Target, bacterial large ribosomal subunit protein bL17: MYHYKLGRRKDHREAMLRNLVTSLLKEGKIITTEARGKSAKAVAEKLITLAKNDTLHNRRQALAYLYEENVVRKLFKEIGPKYADRPGGYTRIVKIGPRRGDGAMMVLVELL

Starting nanobody (VHH): QVQLVESGGGLVQPGGSLRLSCAASGIDFDLSVAGWYRQAPGKQRELVARSITGETPEYADSVKGRFTISRDNDKSTVYLQMNSLKPEDTAVYYCNILAPILNEDGSRLSWGQGTQVTVSS

Structure prediction before any mutation:
């Protein structure tokens, strides 16, 4: 019963993460909470590594995660090739400060 | 509703100065990444200067020592002071702000419409 409730919250959290990663790859930068930023960084970097090999199989995997086909195209045609000679570390996190209200630490996540 | 209002462009002689302003509304400006980009005809848009709250500003090499980015968080405004202007600085200048949206759990990257700066003898 409690797992069912956590599952609904987990689905919302996963949808937000997919939106953040899509935005990060689309815009090159996002601002979010520190915890979400670390998660988005990890996923975005896995997708960038995937995009170093532009195959139909790899594009299909990215399409299953990212919400926008244009972002998948950018990932494979521009972003992946940009980092072809780099083994990892395609993003950085910069602490900006606490947000109003709850004081959550906000970060910038940015493609290098 | 996020809005950016740019001002301060114009025609100036070489060696002159201009101050660009970009006032923002609808965002948490204190937590913003604010900057100025420029695009000359036939060229790609390039970063000129960038300000992140709490960090030292970043500048393109071509403008270091001549341009200064600053912010007034109370007015939610970012400025670009452009001194010792050269013909090479002729371009459309765009304000660009990434910030959390007020009363929402998200952020938005916004662009101004651009302001023309022309440096000509």
């Amino acid at each position: 019963m409690y797992h069912y409730k956590l599952g609904r919250r987990k689905d919302h959290r996963e949808a937000m993460l997919r939106n953040l990663v899509t935005s990060l790859l689309k815009e090159g930068k996002i601002i979010t909470t520190e915890a979400r930023g670390k998660s988005a960084k990890a996923v975005a970097e896995k997708l960038i590594t995937l995009a170093k090999n532009d195959t139909l199989h790899n594009r299909r995997q990215a399409l299953a995660y990212l919400y926008e086909e244009n972002v998948v195209r950018k990932l494979f045609k521009e972003i992946g090739p940009k980092y072809a000679d780099r083994p990892g570390g395609y993003t950085r996190i910069v602490k900006i400060g606490p947000r109003r209200g709850d004081g959550a630490m906000m970060v910038l996540v940015e493609l290098l | 509703q996020v809005q950016l209002v740019e001002s301060g462009g114009g025609l100036v002689q070489p060696g002159g100065s201009l101050r660009l302003s970009c006032a923002a509304s609808g965002i948490d400006f204190d937590l913003s990444v604010a900057g100025w980009y420029r695009q000359a005809p036939g060229k790609q848009r390039e970063l000129v200067a960038r300000s992140i709250t709490g960090e030292t500003p970043e500048y393109a090499d071509s403008v270091k020592g001549r341009f200064t980015i600053s912010r007034d968080n109370d007015k939610s405004t970012v400025y670009l002071q452009m001194n010792s202007l050269k013909p090479e600085d002729t371009a459309v200048y765009y304000c660009n702000i990434l910030a959390p949206i007020l009363n929402e759990d998200g952020s938005r990257l916004s662009w101004g419409q651009g302001t023309q700066v022309t440096v000509s003898s």

The site covers the target's strand residues K29–I31, T33, R92, V94–R99, M106, L108 and E110, along with helical M16, L20, E27 and R36 and loop residue R100. Numbering runs sequentially along each chain, without an antibody scheme. Every structure here is a prediction, and every binding outcome is inferred from those structures, never measured. Each step applies substitutions to the incumbent, the best nanobody so far.

Step 1, I52M/E55Y/L109K, comes out far behind the start in the prediction. In the starting design, CDR2's I52 and E55 only graze the target's strands, while CDR3's L109 rests against target E27 and K29. The variant cannot be placed reliably, so its contacts offer no explanation.

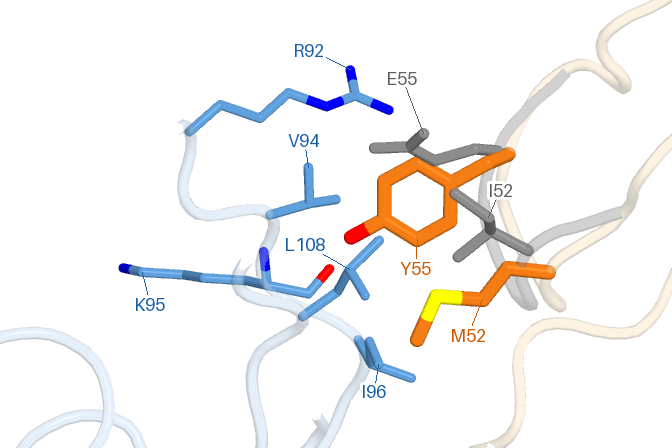
E55Y and I52M overlaid on the earlier pose near target R92, V94 and I96, with old side chains gray, new ones orange and target residues blue. In every panel, a dashed line is a polar contact in that particular model; a bond that most other predictions lack is treated as absent in the text.

Step 2, L31I/E55R, is favored by the calculation and becomes the incumbent. In CDR1, isoleucine keeps leucine's contacts with target I96, G97 and M106, trading R99 for P98. In CDR2, where glutamate only brushed target V94, arginine lies against it and hydrogen-bonds to the K95 backbone. Its longer reach may help, though neither substitution is tested alone.

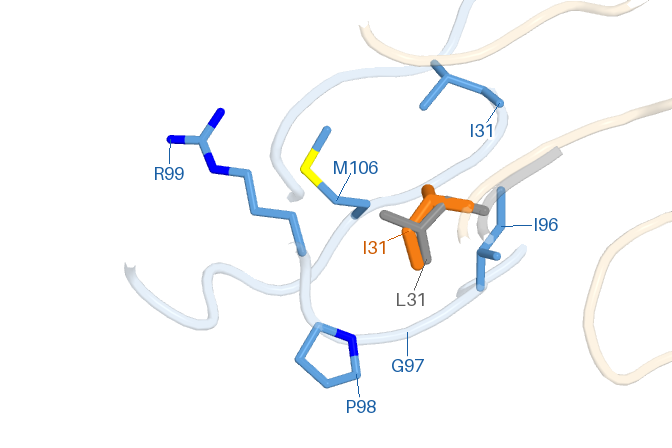
L31I beside target I96, G97, P98, R99 and M106.

Step 3 makes N96Y/I101L/E104D in CDR3 and ranks better, so all three carry forward. N96 has no stable contact in the incumbent, whereas tyrosine lies against target K29, plausibly because a ring suits lysine's aliphatic stem. Positions 101 and 104 stay unengaged, while binder P100 gains contact with target M106.

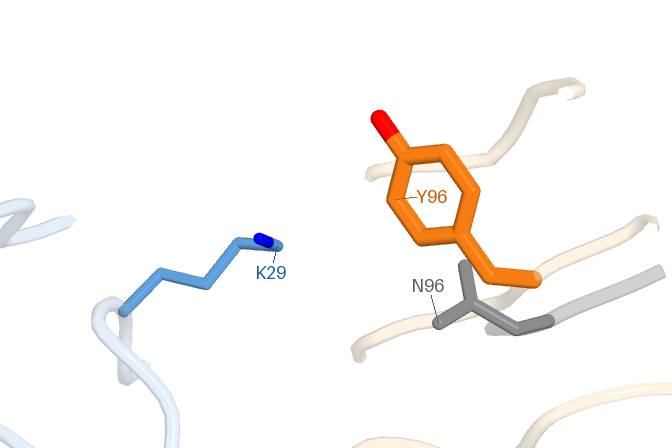
N96Y next to target K29.

Step 4, D30N/S32V/L98N, underperforms badly in silico. It removes the charge that pairs CDR1's D30 with target R100, enlarges S32 at the edge of target I31, and puts a polar amide where CDR3's L98 covers target K29–I31. No dependable pose results, leaving the cause open.

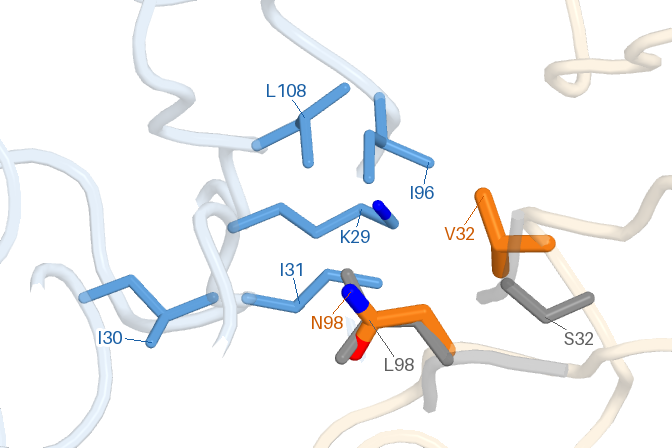
L98N and S32V overlaid on the earlier pose near target K29, I30 and I31.

With V33I/R50N/I52L, step 5 ranks far worse. The larger residue at CDR1 position 33 keeps target L108 and adds K29, and L52 settles against target I96. However, CDR2's R50 takes its salt bridge to target E110 with it, and binder Y96 and L109 leave K29. These losses may outweigh relieving the like-charge pairing of R50 with target R92.

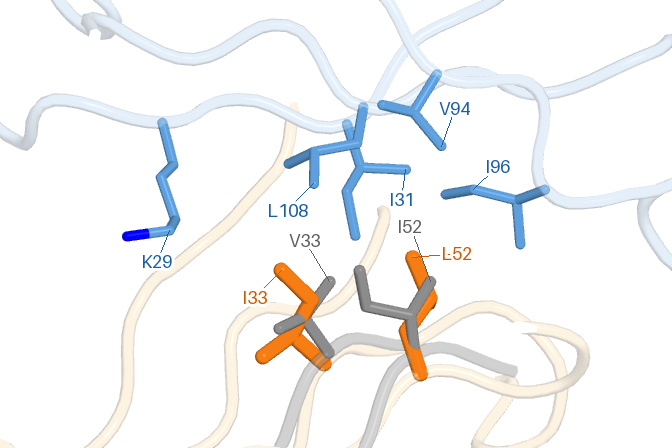
V33I and I52L near target K29, I96 and L108.

Step 6, L102P/N103Y/D105S in CDR3, comes out ahead in the prediction and is the new incumbent. Serine gives up D105's contact with target M16 and its salt bridge to R36, but binder D104 now pairs with both target R36 and R99. Positions 102 and 103 make no lasting contact, so a reshaped loop may be presenting the acid better.

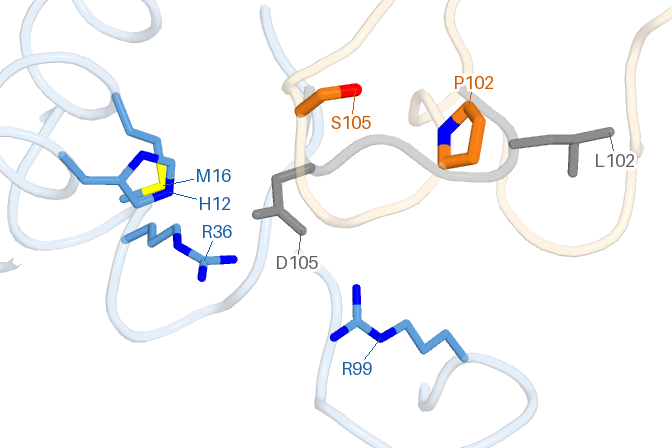
D105S and L102P near target M16, R36 and R99.

Step 7, I52Y/A99G/S107P, is strongly disfavored by the calculation. Tyrosine adds bulk where CDR2's I52 meets target I96. In CDR3, glycine removes a methyl that skims target I31, and proline lacks the hydrogen-bond donors of S107, which bonds to that residue's backbone. Without a credible pose, these remain possible causes.

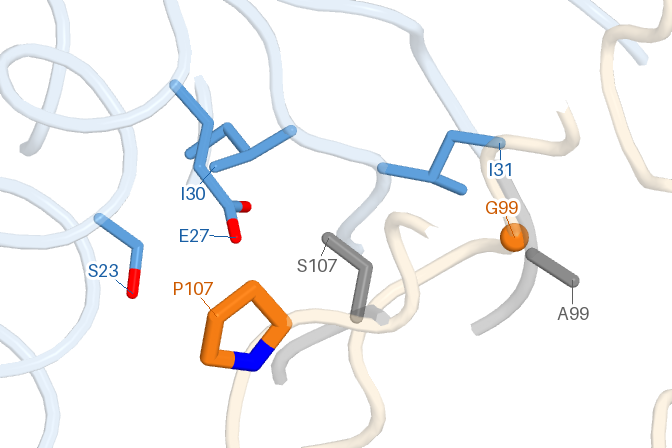
S107P and A99G overlaid on the earlier pose near target I30 and I31.

Step 8 makes D28F/I31F in CDR1 and ranks worse. Binder F31 retains the isoleucine's contacts and adds target P98, but F28 offers nothing in place of the aspartate's salt bridge to target R100. Broader nonpolar contact apparently does not compensate.

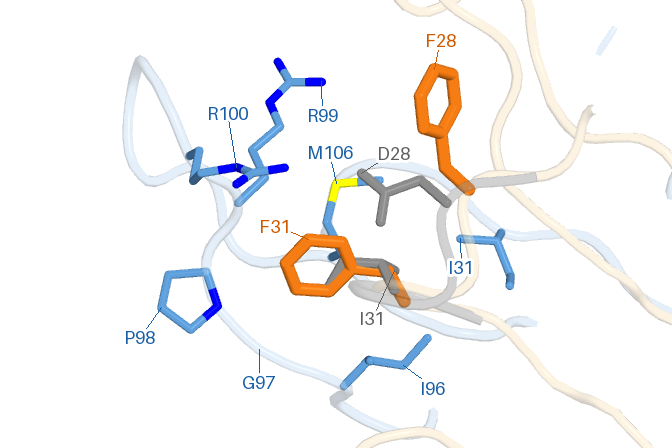
I31F and D28F near target I96–R100 and M106.

Step 9, S32A/D104F, underperforms in silico. Alanine in CDR1 grazes target I31 just as serine does. Phenylalanine in CDR3 abandons the salt bridges to target R36 and R99, the likelier cause, even though binder S105 picks up target M16 and T32.

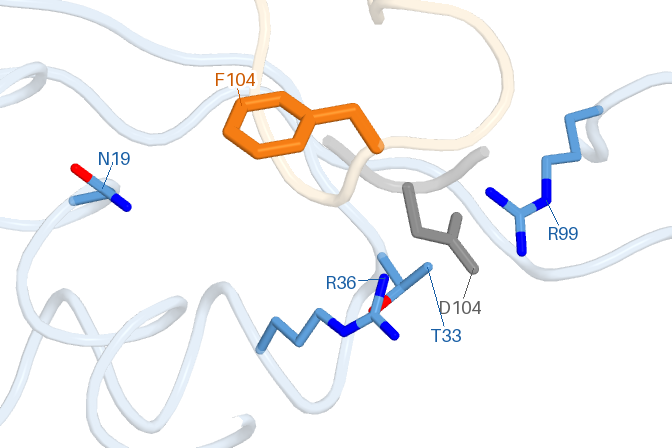
D104F near target R36 and R99.

In step 10, R55Y/D104Y comes out behind in the prediction. Tyrosine in CDR2 preserves the contact with target V94 and the hydrogen bond to the K95 backbone, so these do not require arginine. Y104 disengages from target R36 and R99, again suggesting that the acid matters.

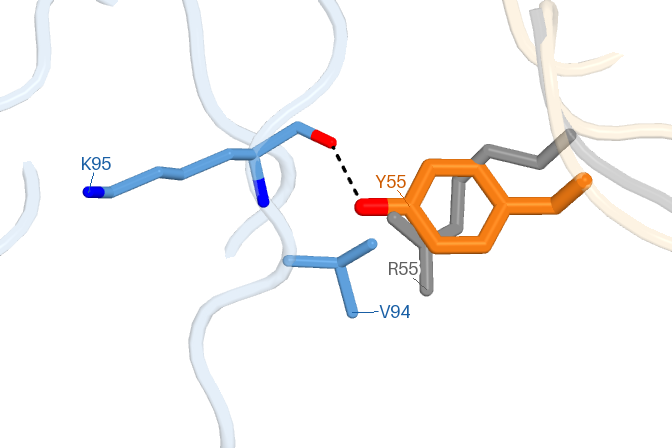
R55Y beside target V94 and K95.

Step 11, E58D/S107F/L109V, ranks much worse. CDR2 position 58 stays peripheral to target R92. In CDR3, F107 shifts to target S23 and I30 and loses serine's hydrogen bond to the I31 backbone, while the shorter V109 lets go of target K29 and scarcely reaches E27. Binder D104 also leaves target R36, suggesting a wider disturbance of the loop.

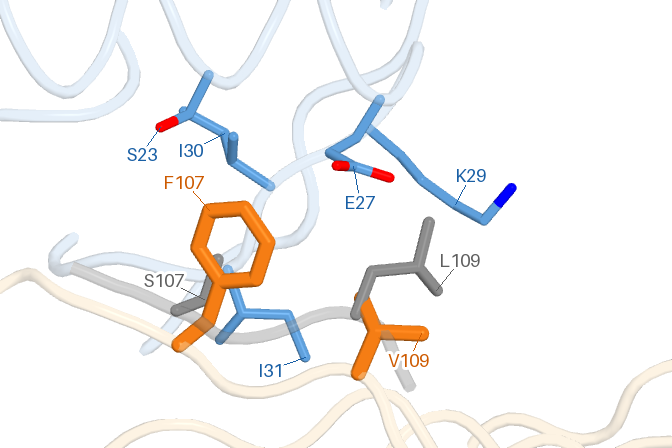
S107F and L109V near target S23, E27 and K29–I31.

The calculation heavily disfavors step 12, R55Q/L101P/D104E. Glutamine in CDR2 keeps target V94 but loses the bond to the K95 backbone, and CDR3's P101 only brushes target I31. E104 retains the negative charge yet pairs with neither target R36 nor R99, so side-chain length or loop geometry seems to count too.

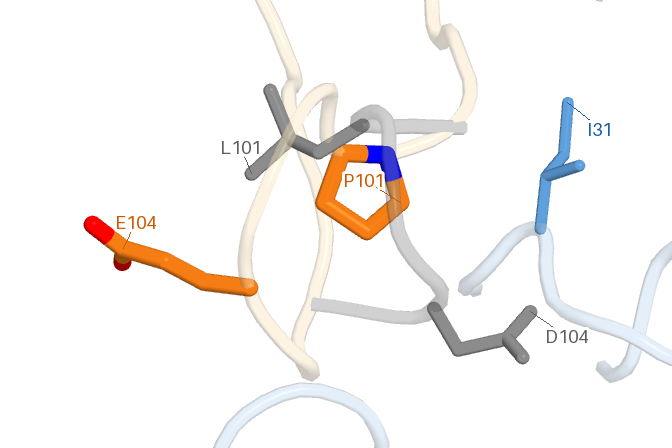
D104E and L101P with target I31, the old binder overlaid on the new pose.

Step 13, R50K/D104N, ranks worse. Lysine in CDR2 reproduces arginine's salt bridge to target E110 and its proximity to R92. Asparagine has roughly aspartate's shape without the charge and loses target R36 and R99, making it the more probable liability.

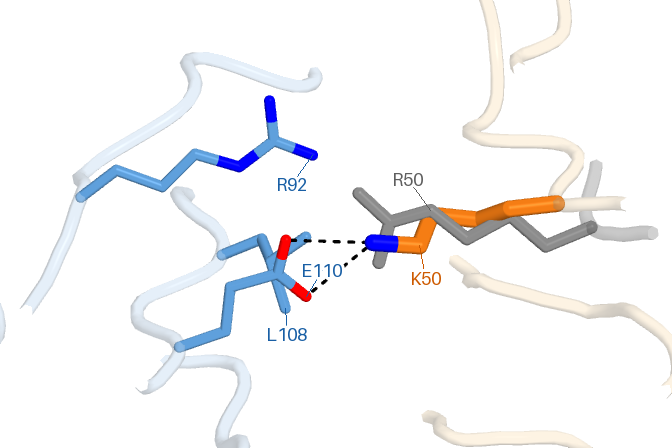
R50K near target R92, L108 and E110.

Step 14, D28E/I31F/L109K, underperforms by a wide margin in silico. In CDR1, both E28 and the unchanged D30 lose their salt bridges to target R100, and binder F31 slips off target I96 and G97. CDR3's K109 forms a salt bridge with target E27 but leaves K29; the new pair does not rescue the combination.

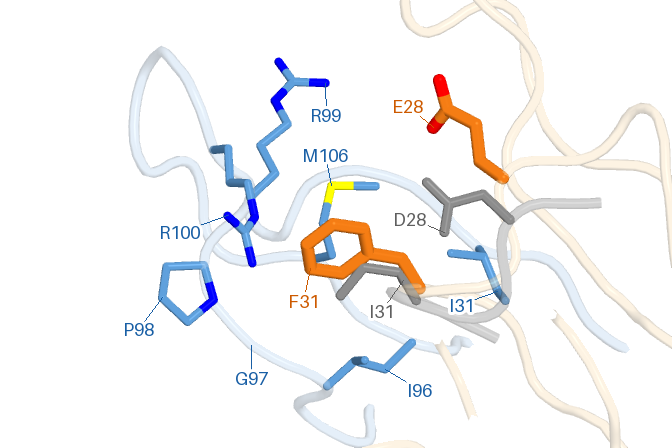
I31F and D28E near target I96–R100 and M106.

D30H/L98M/D104N, step 15, is disfavored by the calculation. Histidine in CDR1 still touches target R100 but exchanges the salt bridge for a hydrogen bond to the P98 backbone. Methionine in CDR3 covers target K29–I31 as leucine does, and N104 again disengages. The missing acids are the likeliest explanation.

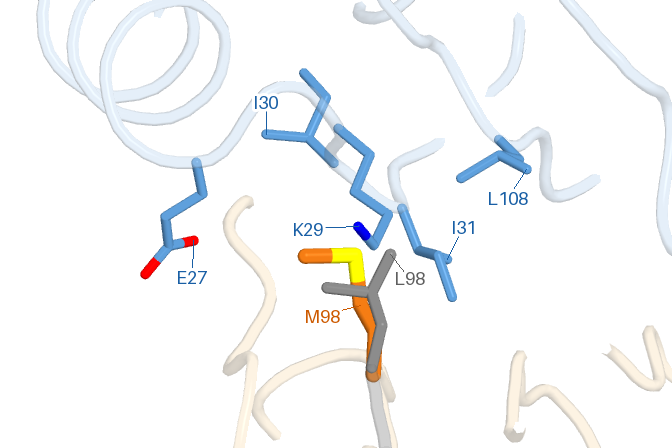
L98M against target K29, I30 and I31.

Step 16, R55Q/D104E/L109S, comes out behind in the prediction. This time Q55 keeps both target V94 and the bond to the K95 backbone. In CDR3, E104 again misses target R36 and R99, and the small, polar S109 loses target E27 and K29. Either loss could contribute.

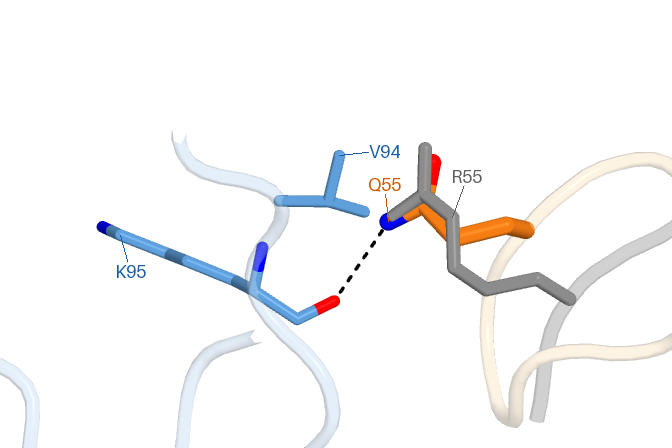
R55Q beside target V94 and K95.

Step 17, D28I/S107V, ranks far worse. Isoleucine in CDR1 forfeits the salt bridge to target R100. Valine in CDR3 nestles against target I30 and I31 but has no hydroxyl, and the hydrogen bond to the I31 backbone disappears. Added nonpolar contact seems a poor exchange for these polar links.

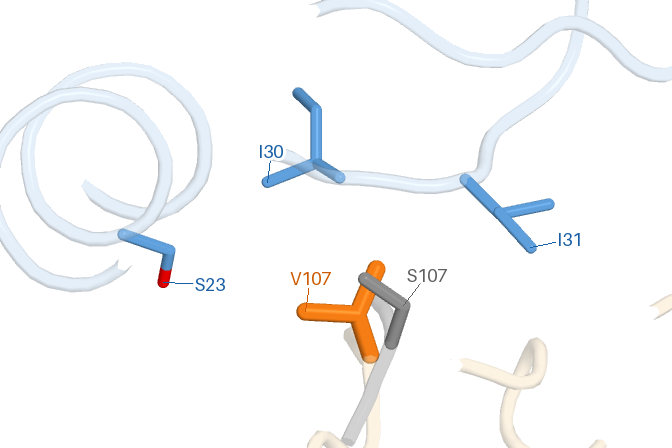
S107V near target S23, I30 and I31.

In step 18, the CDR3 pair S107D/L109S underperforms sharply in silico. Aspartate keeps a hydrogen bond to the backbone of target I31 but loses serine's snug contact there, and a charge may be costly beside this nonpolar residue. S109 drops target K29 and hardly reaches E27, while binder R55 loses its bond to target K95.

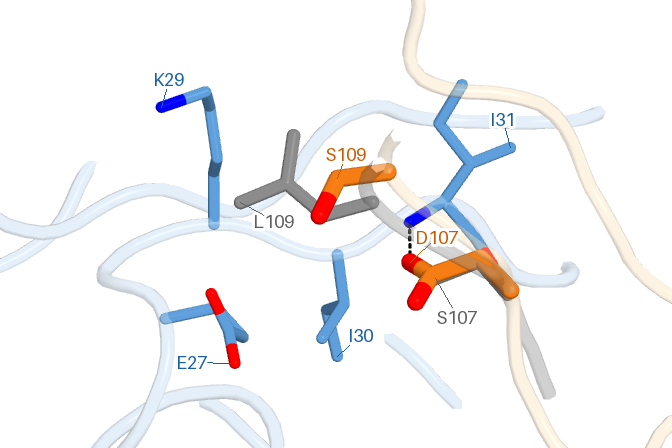
S107D and L109S near target E27 and K29–I31.

Step 19, R55S/P102L/L109I, comes out well behind in the prediction. Serine in CDR2 only grazes target V94 and loses the K95 bond, and CDR3's I109 keeps target E27 but not K29. Position 102 still touches nothing consistently, yet the unchanged binder D104 releases target R36 and R99. Proline may therefore help position that acid, though it is not tested alone.

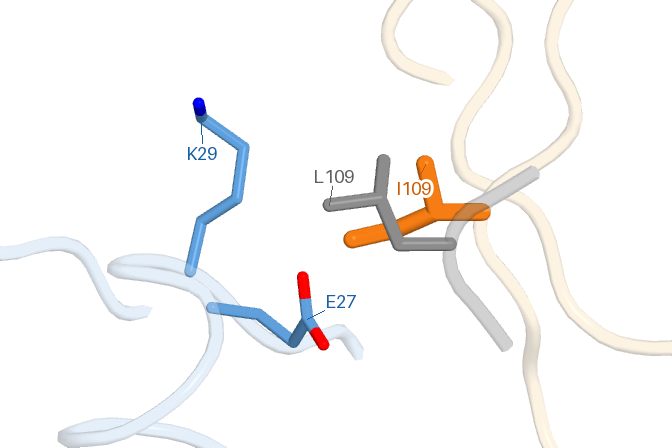
L109I beside target E27 and K29.

The best design overall is the incumbent from step 6, which carries L31I/E55R/N96Y/I101L/L102P/N103Y/E104D/D105S. It ranks far better than the start and has a confidently predicted interface.

Final nanobody: QVQLVESGGGLVQPGGSLRLSCAASGIDFDISVAGWYRQAPGKQRELVARSITGRTPEYADSVKGRFTISRDNDKSTVYLQMNSLKPEDTAVYYCYILAPLPYDSGSRLSWGQGTQVTVSS

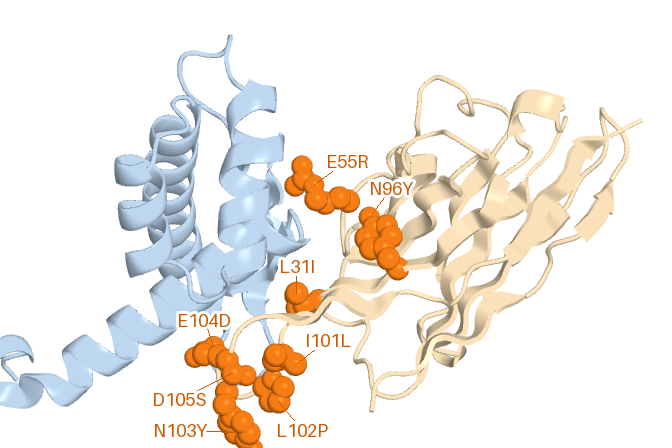
The whole final complex, with the target pale blue, the binder pale orange and side chains that differ from the start as orange spheres.

The predictions favor a binder that covers the nonpolar face of the target's strands and places acids against the neighboring arginines. For coverage, they favor binder I31 against target I96, G97 and M106, V33 against L108, and I52 and T53 against I96. Binder Y96, L98 and L109 surround target K29, which also hydrogen-bonds to framework Y37, while binder P100 meets target I31 and M106.

The preferred acids are aspartates: binder D28 and D30 for target R100, and D104 for target R36 and R99, possibly supported by P102. A basic residue at binder position 50 pairs with target E110. Position 55 suits a side chain long enough to reach target V94 and the K95 backbone, and position 107 suits a small, neutral hydroxyl beside target I31.

The calculations argue against neutralizing or lengthening those aspartates, replacing S107, or exchanging L109 for a smaller, β-branched or charged residue. Because substitutions always come in groups, these preferences rest on recurring patterns, and no single position's contribution is isolated.